Biochemist: The target is a MADF domain-containing protein from the spider Araneus ventricosus, possibly just one domain of it. The binder is a nanobody, numbered sequentially along its chain rather than by an antibody scheme.

Target sequence: MACKFDVTVLCELVEARPCLWDKRSASYKNEVVRERSWEEIFTFLDDEYDAKTSSEKKETGEKIMNKWTNIRDAFIRSLKSKSGQAAKKKLHLS

Starting nanobody: QVQLQESGGGLVQAGGSLRLSCAASGSVSSSDIMGWYRQAPGKQREFVAISKNDRTAPAGSVKGRFTISRDNAKNTVYLQMNSLEPEDTAVYYCNVRTRSGDYWGQGTQVTVSA

The two are predicted to dock like this:
Amino acid sequence: MACKFDVTVLCELVEARPCLWDKRSASYKNEVVRERSWEEIFTFLDDEYDAKTSSEKKETGEKIMNKWTNIRDAFIRSLKSKSGQAAKKKLHLS
Amino acid sequence: QVQLQESGGGLVQAGGSLRLSCAASGSVSSSDIMGWYRQAPGKQREFVAISKNDRTAPAGSVKGRFTISRDNAKNTVYLQMNSLEPEDTAVYYCNVRTRSGDYWGQGTQVTVSA
Repeated sequence: MACKFDVTVLCELVEARPCLWDKRSASYKNEVVRERSWEEIFTFLDDEYDAKTSSEKKETGEKIMNKWTNIRDAFIRSLKSKSGQAAKKKLHLS
Repeated sequence: QVQLQESGGGLVQAGGSLRLSCAASGSVSSSDIMGWYRQAPGKQREFVAISKNDRTAPAGSVKGRFTISRDNAKNTVYLQMNSLEPEDTAVYYCNVRTRSGDYWGQGTQVTVSA
């Protein structure tokens, strides 16, 4: 299996789970809530996730989380370079 | 081309339940995404829940209260809304995402009174 997933869906799922991005959220520091939230995302994005071995699940999860990190970091860099134009945070990547 | 028709909205008292339906006409596969969004007056449209194949993903704010389900034979997606609160008042929109396009229904009003 190659992990192929829709980036737009990834962004919506993360946005809908404040524990994954909102440092002000009470759940932001709660590892159990964060792990459960990521597992839901992995399961939704990868049709074969539940059937994978532990090693394959870890690899899939790392790919998805790394993609999210890259998207978030690129968006943050865009905001800093265009401070007068950069306030397009309504939806990630929309 | 996909056309969507929502139904099931209405007025309900806080604590009550509603079940929304969205029937899709046209070519929709089980691997296409069907989902629900909502927009309250003066607010931006908000993600509520989506489904793809046998999997579902609700927004954290409605997890445990709302359940999305899907009948692929009827090309219909449902949103069961329990323990409704006044803050759930909004127009609820059905959305379908296929390789051919991103389609939206006209919306159905849900109003939750105290």

Where is the site?

Structural biologist: Mostly on helices, where the target presents hydrophobic Val9, Leu13, Ala16 and Phe44 alongside Thr43 and acidic Glu12 and Asp50. Its loops add Asp6, Arg17 and Asp47. All structures and binding effects here are computed predictions, not experimental findings.

Biochemist: The first step pairs S51T with R97E. The binder's Ser51, in CDR2, grazes target Phe44, and its Arg97, in CDR3, forms a salt bridge with target Glu12. Is the predicted effect on affinity positive, negative or null?

Structural biologist: Strongly negative, and no reliable pose emerges. Glutamate facing an acidic patch would probably be repelled, though the threonine may share the blame. The start remains the incumbent, our best design so far.

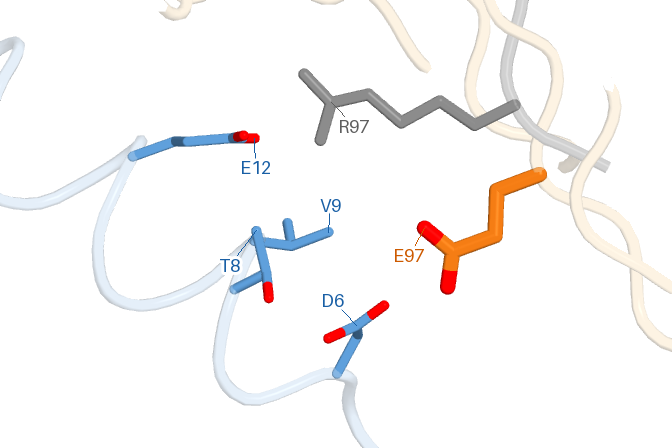
R97E near target Asp6, Thr8, Val9 and Glu12, with the old side chain gray, the new one orange and target residues blue. Here and below, any dashes link polar atoms that lie close in one sampled model; the text goes by what most predictions agree on, which may be fewer bonds.

Biochemist: Next come P58Y in CDR2 and D102S in CDR3. Pro58's backbone hydrogen-bonds to target Arg17, while Asp102 has no lasting contact. How is the computed favourability of binding affected?

Structural biologist: It goes up, and both mutations enter the incumbent. Tyr58 only brushes target Ala16 and Ser102 holds nothing steadily, so the contacts don't explain it. Removing a negative charge might suit this acidic site, but neither mutation can be credited alone.

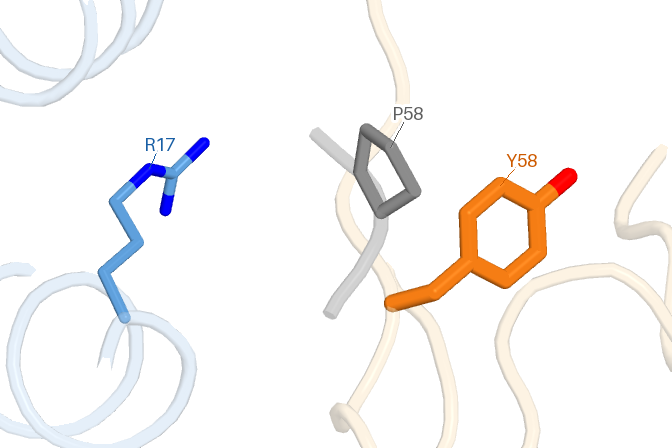
P58Y beside target Arg17.

Biochemist: In this incumbent, Arg97 bridges to both Asp6 and Glu12 of the target and lies against its Val9. Is the R97Y variant worth pursuing?

Structural biologist: No, it is predicted to bind far worse, and it finds no convincing pose. Tyrosine can pack and hydrogen-bond, but it lacks the positive charge that presumably suits those carboxylates.

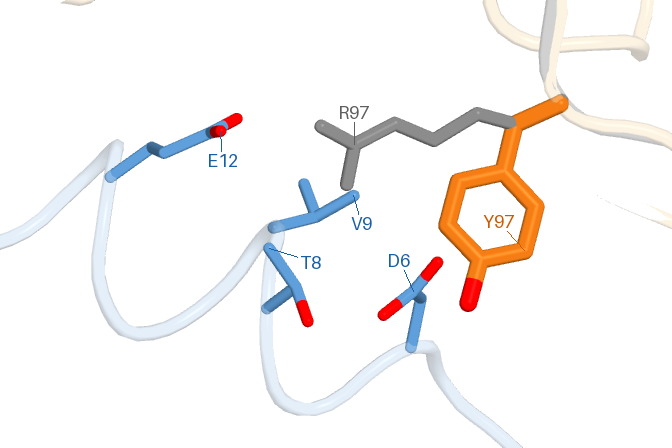
R97Y overlaid on the incumbent's pose, with target Asp6, Thr8, Val9 and Glu12.

Biochemist: Could R97L, replacing that same arginine between target Asp6, Val9 and Glu12, give a tighter hold?

Structural biologist: No, the predicted hold is much looser, again with no dependable pose. Leucine should be good company for a valine, so hydrophobic contact alone appears insufficient here. Arg97 stays.

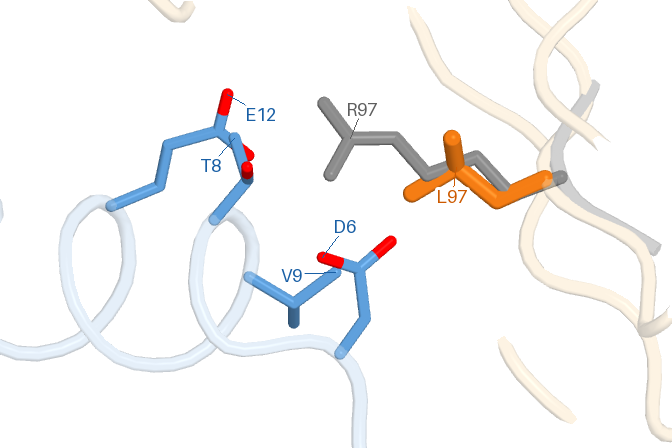
R97L overlaid on the incumbent's pose, with target Asp6, Thr8, Val9 and Glu12.

Biochemist: Now I50F with R55T, both in CDR2. The binder's Ile50 rests on target Phe44. Its Arg55 lies along target Thr43 and Phe44 and forms a salt bridge with the target's Asp50. Is complex formation favoured or disfavoured?

Structural biologist: Disfavoured in the model, so neither is kept. The binder's Phe50 reaches target Val9 as well as Phe44, but Thr55 retains only Phe44. Losing the arginine's reach and charge may outweigh the added packing, although the two effects aren't separated.

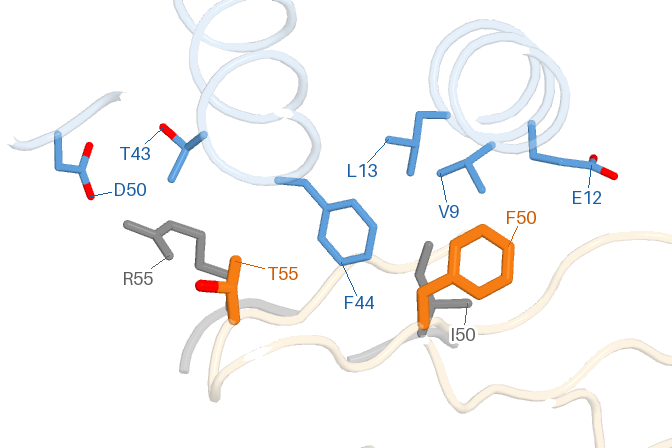
I50F and R55T with target Val9, Glu12, Leu13, Thr43, Phe44 and Asp50.

Biochemist: Ser31 in CDR1 just reaches target Asp47, and Ala59 in CDR2 skims target Ala16. Is S31P with A59S an upgrade?

Structural biologist: No, a predicted downgrade. Pro31 has no persistent contact, and Ser59 skims Ala16 as before. Such faint contacts explain little. Proline might constrain the loop awkwardly, but that is conjecture.

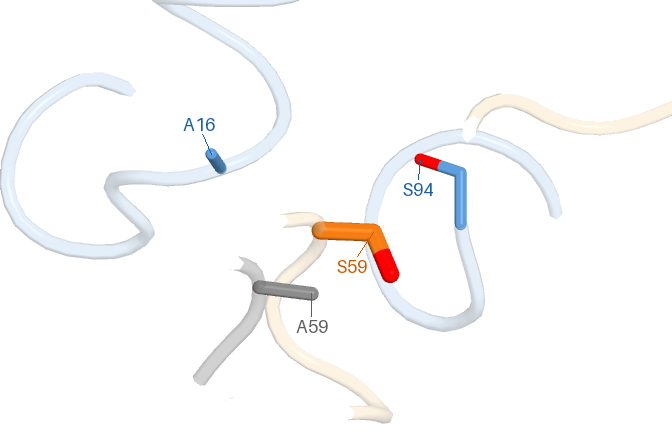
A59S with target Ala16 and Ser94.

Biochemist: Ser100 in CDR3 makes no stable contact with the target. What does S100R do to predicted affinity?

Structural biologist: The effect is positive, and Arg100 joins the incumbent. It makes no stable contact either, and the binder's Arg97 even loses its bridge to target Asp6. No direct interaction accounts for the gain, though longer-range attraction to the acidic site is plausible.

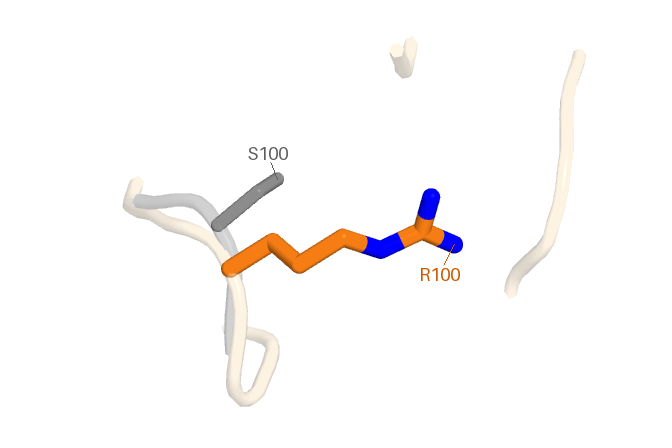
S100R, with no target residue close enough to draw.

Biochemist: The binder's Tyr58 makes glancing contact with target Ala16. Does binding become more or less favourable with Y58W?

Structural biologist: Much less, by the calculation, so tyrosine stays. Trp58 makes the same glancing contact, which leaves the drop unexplained. The larger ring might sit poorly within the binder's own loop.

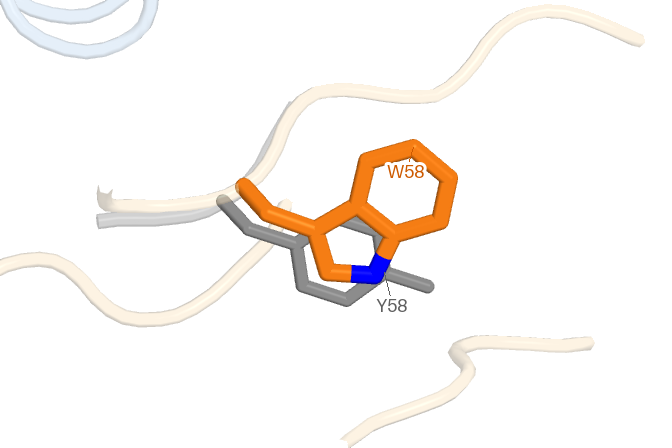
Y58W, with no target residue near enough to show.

Biochemist: The next step combines S51V and R97K. Ser51 still grazes target Phe44, and Arg97 now lies against target Val9 and bridges to Glu12. Is this variant worth pursuing?

Structural biologist: Yes, it is predicted to bind better and becomes the incumbent. Val51 grazes Phe44 too, while Lys97 keeps the Val9 packing without the salt bridge. Since glutamate, tyrosine and leucine all fared badly, I infer that position 97 needs a positive charge near the acidic patch more than any particular bridge. The gain itself could come from either mutation.

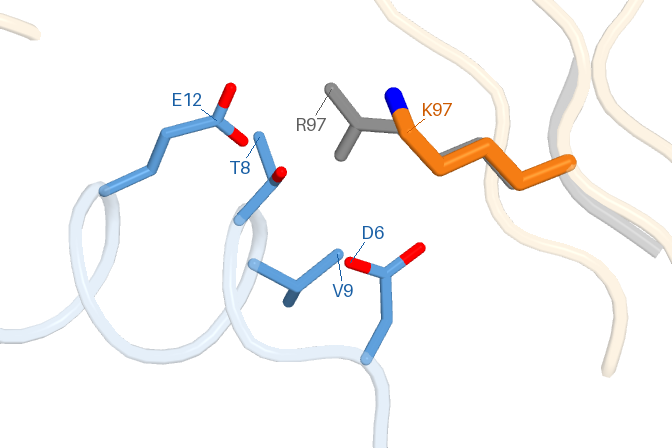
R97K with target Asp6, Thr8, Val9 and Glu12.

Biochemist: The binder's Ile50 sits on target Phe44, with Val51 at that ring's fringe. Could I50P with V51E tighten the hold?

Structural biologist: No, the modelled hold is far looser. Both residues keep their Phe44 contacts, but the pose shifts. The binder's Phe47 gains target Leu13, its Ala57 gains Phe44 and a backbone hydrogen bond to target Arg17, and its Arg55 comes off Phe44. Proline and a charge replacing hydrophobic residues may distort the base of CDR2. Both are dropped.

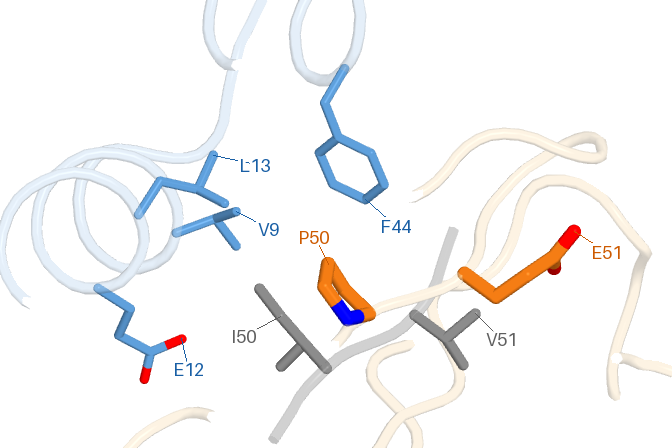
I50P and V51E with target Val9, Glu12, Leu13 and Phe44.

Biochemist: Arg55 in the incumbent still covers target Thr43 and Phe44 and pairs with the target's Asp50. Does R55Y favour or disfavour the complex?

Structural biologist: It is predicted to disfavour it. Tyr55 preserves the packing on Thr43 and Phe44 but cannot form the salt bridge. With this mutation made alone, the lost charge pair is the likeliest cause, and it fits the threonine result too.

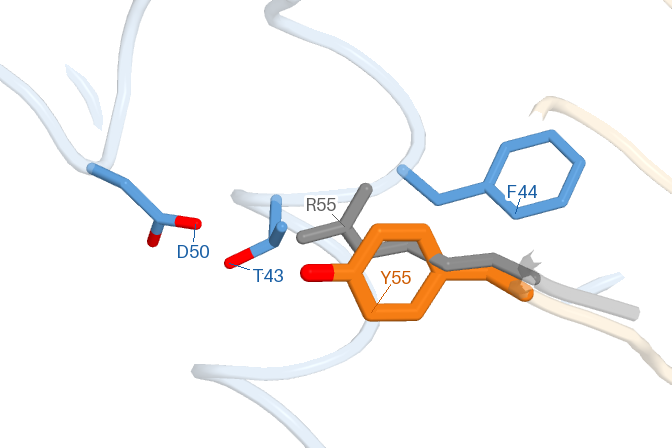
R55Y with target Thr43, Phe44 and Asp50.

Biochemist: Ile33 in CDR1 nestles against target Val9 and Phe44, and Arg55 has the contacts just described. Is I33R with R55Q an upgrade?

Structural biologist: No, a large predicted downgrade, with no trustworthy pose. The pair would put a charge on a hydrophobic patch and remove the partner of the target's Asp50. Either could do harm.

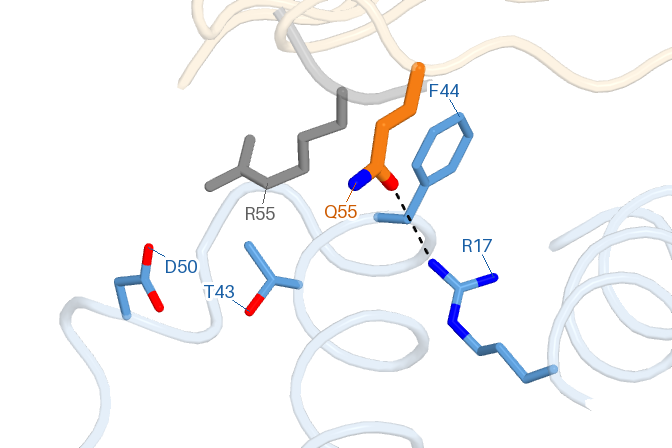
R55Q with target Arg17, Thr43, Phe44 and Asp50.

Biochemist: Y58W comes up again, now alongside Val51 and Lys97, with Tyr58 still brushing target Ala16. Is the effect on affinity positive, negative or null?

Structural biologist: Strongly negative in the prediction. Trp58 brushes Ala16, and the binder's Asn53 gains a hydrogen bond to target Asp47. The contacts still offer no explanation, but the penalty holds in both backgrounds.

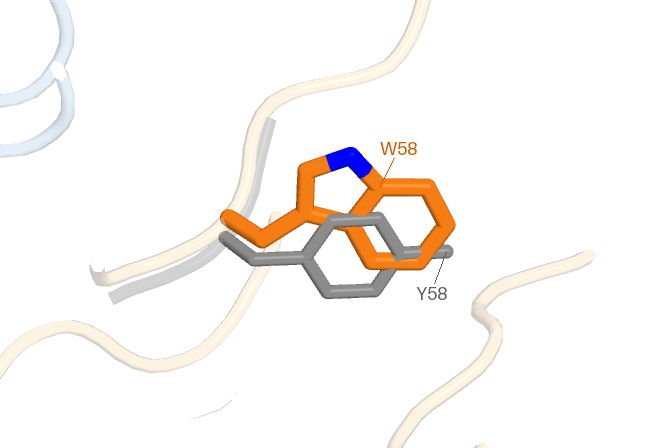
Y58W in the binder carrying Val51 and Lys97, with no target residue in drawing range.

Biochemist: Thr56 in CDR2 lightly touches target Arg17 and Phe44. How does T56S affect the favourability of binding?

Structural biologist: As computed, it is essentially unaffected, and the incumbent keeps threonine. Ser56 makes the same light contacts, suggesting that the methyl group contributes little.

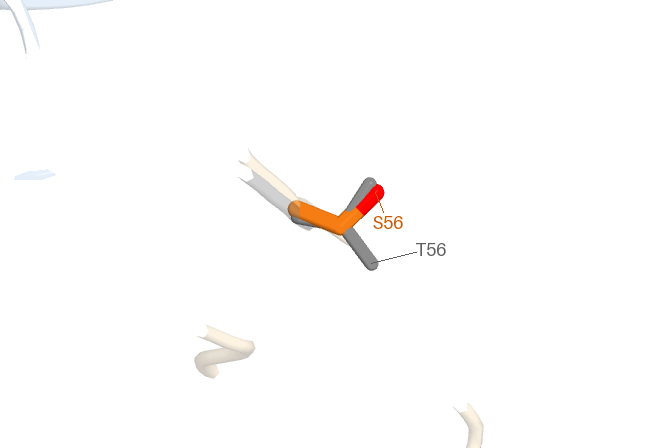
T56S, with no target residue close enough to appear.

Biochemist: Take that same Thr56, near target Arg17 and Phe44, together with Ala59, which now skims target Glu15. Is T56F with A59D worth pursuing?

Structural biologist: No, it is expected to bind far worse. Phe56 only grazes Phe44, Asp59 presses on target Ala16, and the binder moves. Its Phe47 trades target Glu12 for Ala16, its Ala57 meets Phe44, and its Arg55 hydrogen-bonds to the backbone of target Asp47. Meanwhile its Ile33 loses both Val9 and Phe44. That lost packing may be the main cost, whichever mutation causes it.

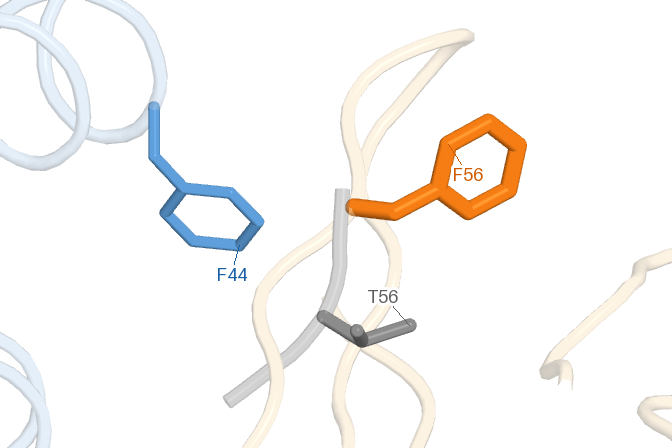
T56F beside target Phe44.

Biochemist: In the incumbent, Ile33 is still seated on target Val9 and Phe44. Could I33W give a tighter hold?

Structural biologist: No, a much looser one is predicted, and the pose is uncertain. Tryptophan is hydrophobic but probably too bulky for this spot. Arginine is also larger than isoleucine, so size could have mattered there as well.

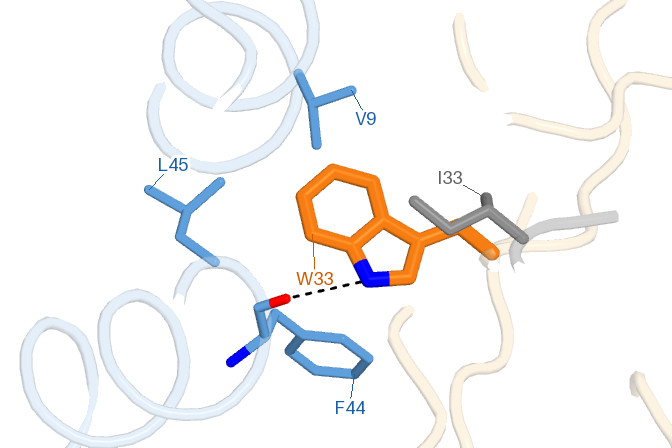
I33W with target Val9, Phe44 and Leu45.

Biochemist: Which design comes out best overall?

Structural biologist: The one carrying S51V, P58Y, R97K, S100R and D102S. It is predicted to bind far better than the start, though confidence in its interface is only moderate.

Final nanobody: QVQLQESGGGLVQAGGSLRLSCAASGSVSSSDIMGWYRQAPGKQREFVAIVKNDRTAYAGSVKGRFTISRDNAKNTVYLQMNSLEPEDTAVYYCNVKTRRGSYWGQGTQVTVSA

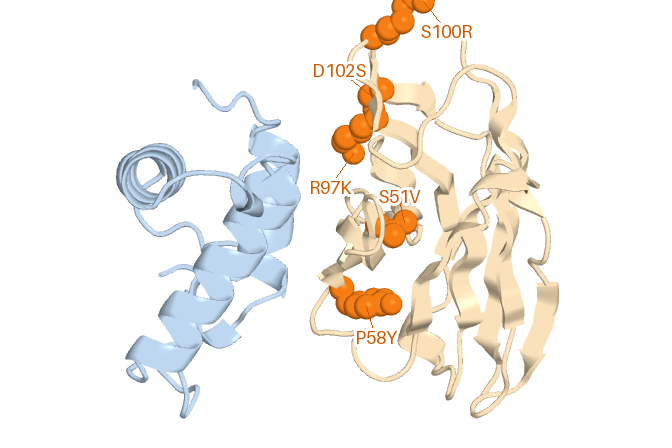
The whole final complex, with the target pale blue, the binder pale orange and side chains that differ from the start as orange spheres.

Biochemist: So what does this target want from a binder?

Structural biologist: The predictions favour compact hydrophobic side chains in the middle and positive charge around them. The binder's Ile33 covers target Val9 and Phe44, and its Ile50 also rests on Phe44. Framework Tyr37 and Phe47 meet target Glu12, the tyrosine with a hydrogen bond, while the binder's Lys52 lies on Phe44, hydrogen-bonds to its backbone and pairs with target Asp47. Those three positions were never varied, so their preferences are untested.

Binder position 55 favours arginine, which both packs and pairs with the target's Asp50. Position 97 favours lysine or arginine, beside target Val9 and the neighbouring acids. A more positive CDR3 seems to help even without direct contact, and position 56 accepts serine or threonine. The predictions argue against neutral or acidic residues at 97, uncharged ones at 55, tryptophan at 33 or 58, and CDR2 changes that unseat the binder from the Val9 and Phe44 patch.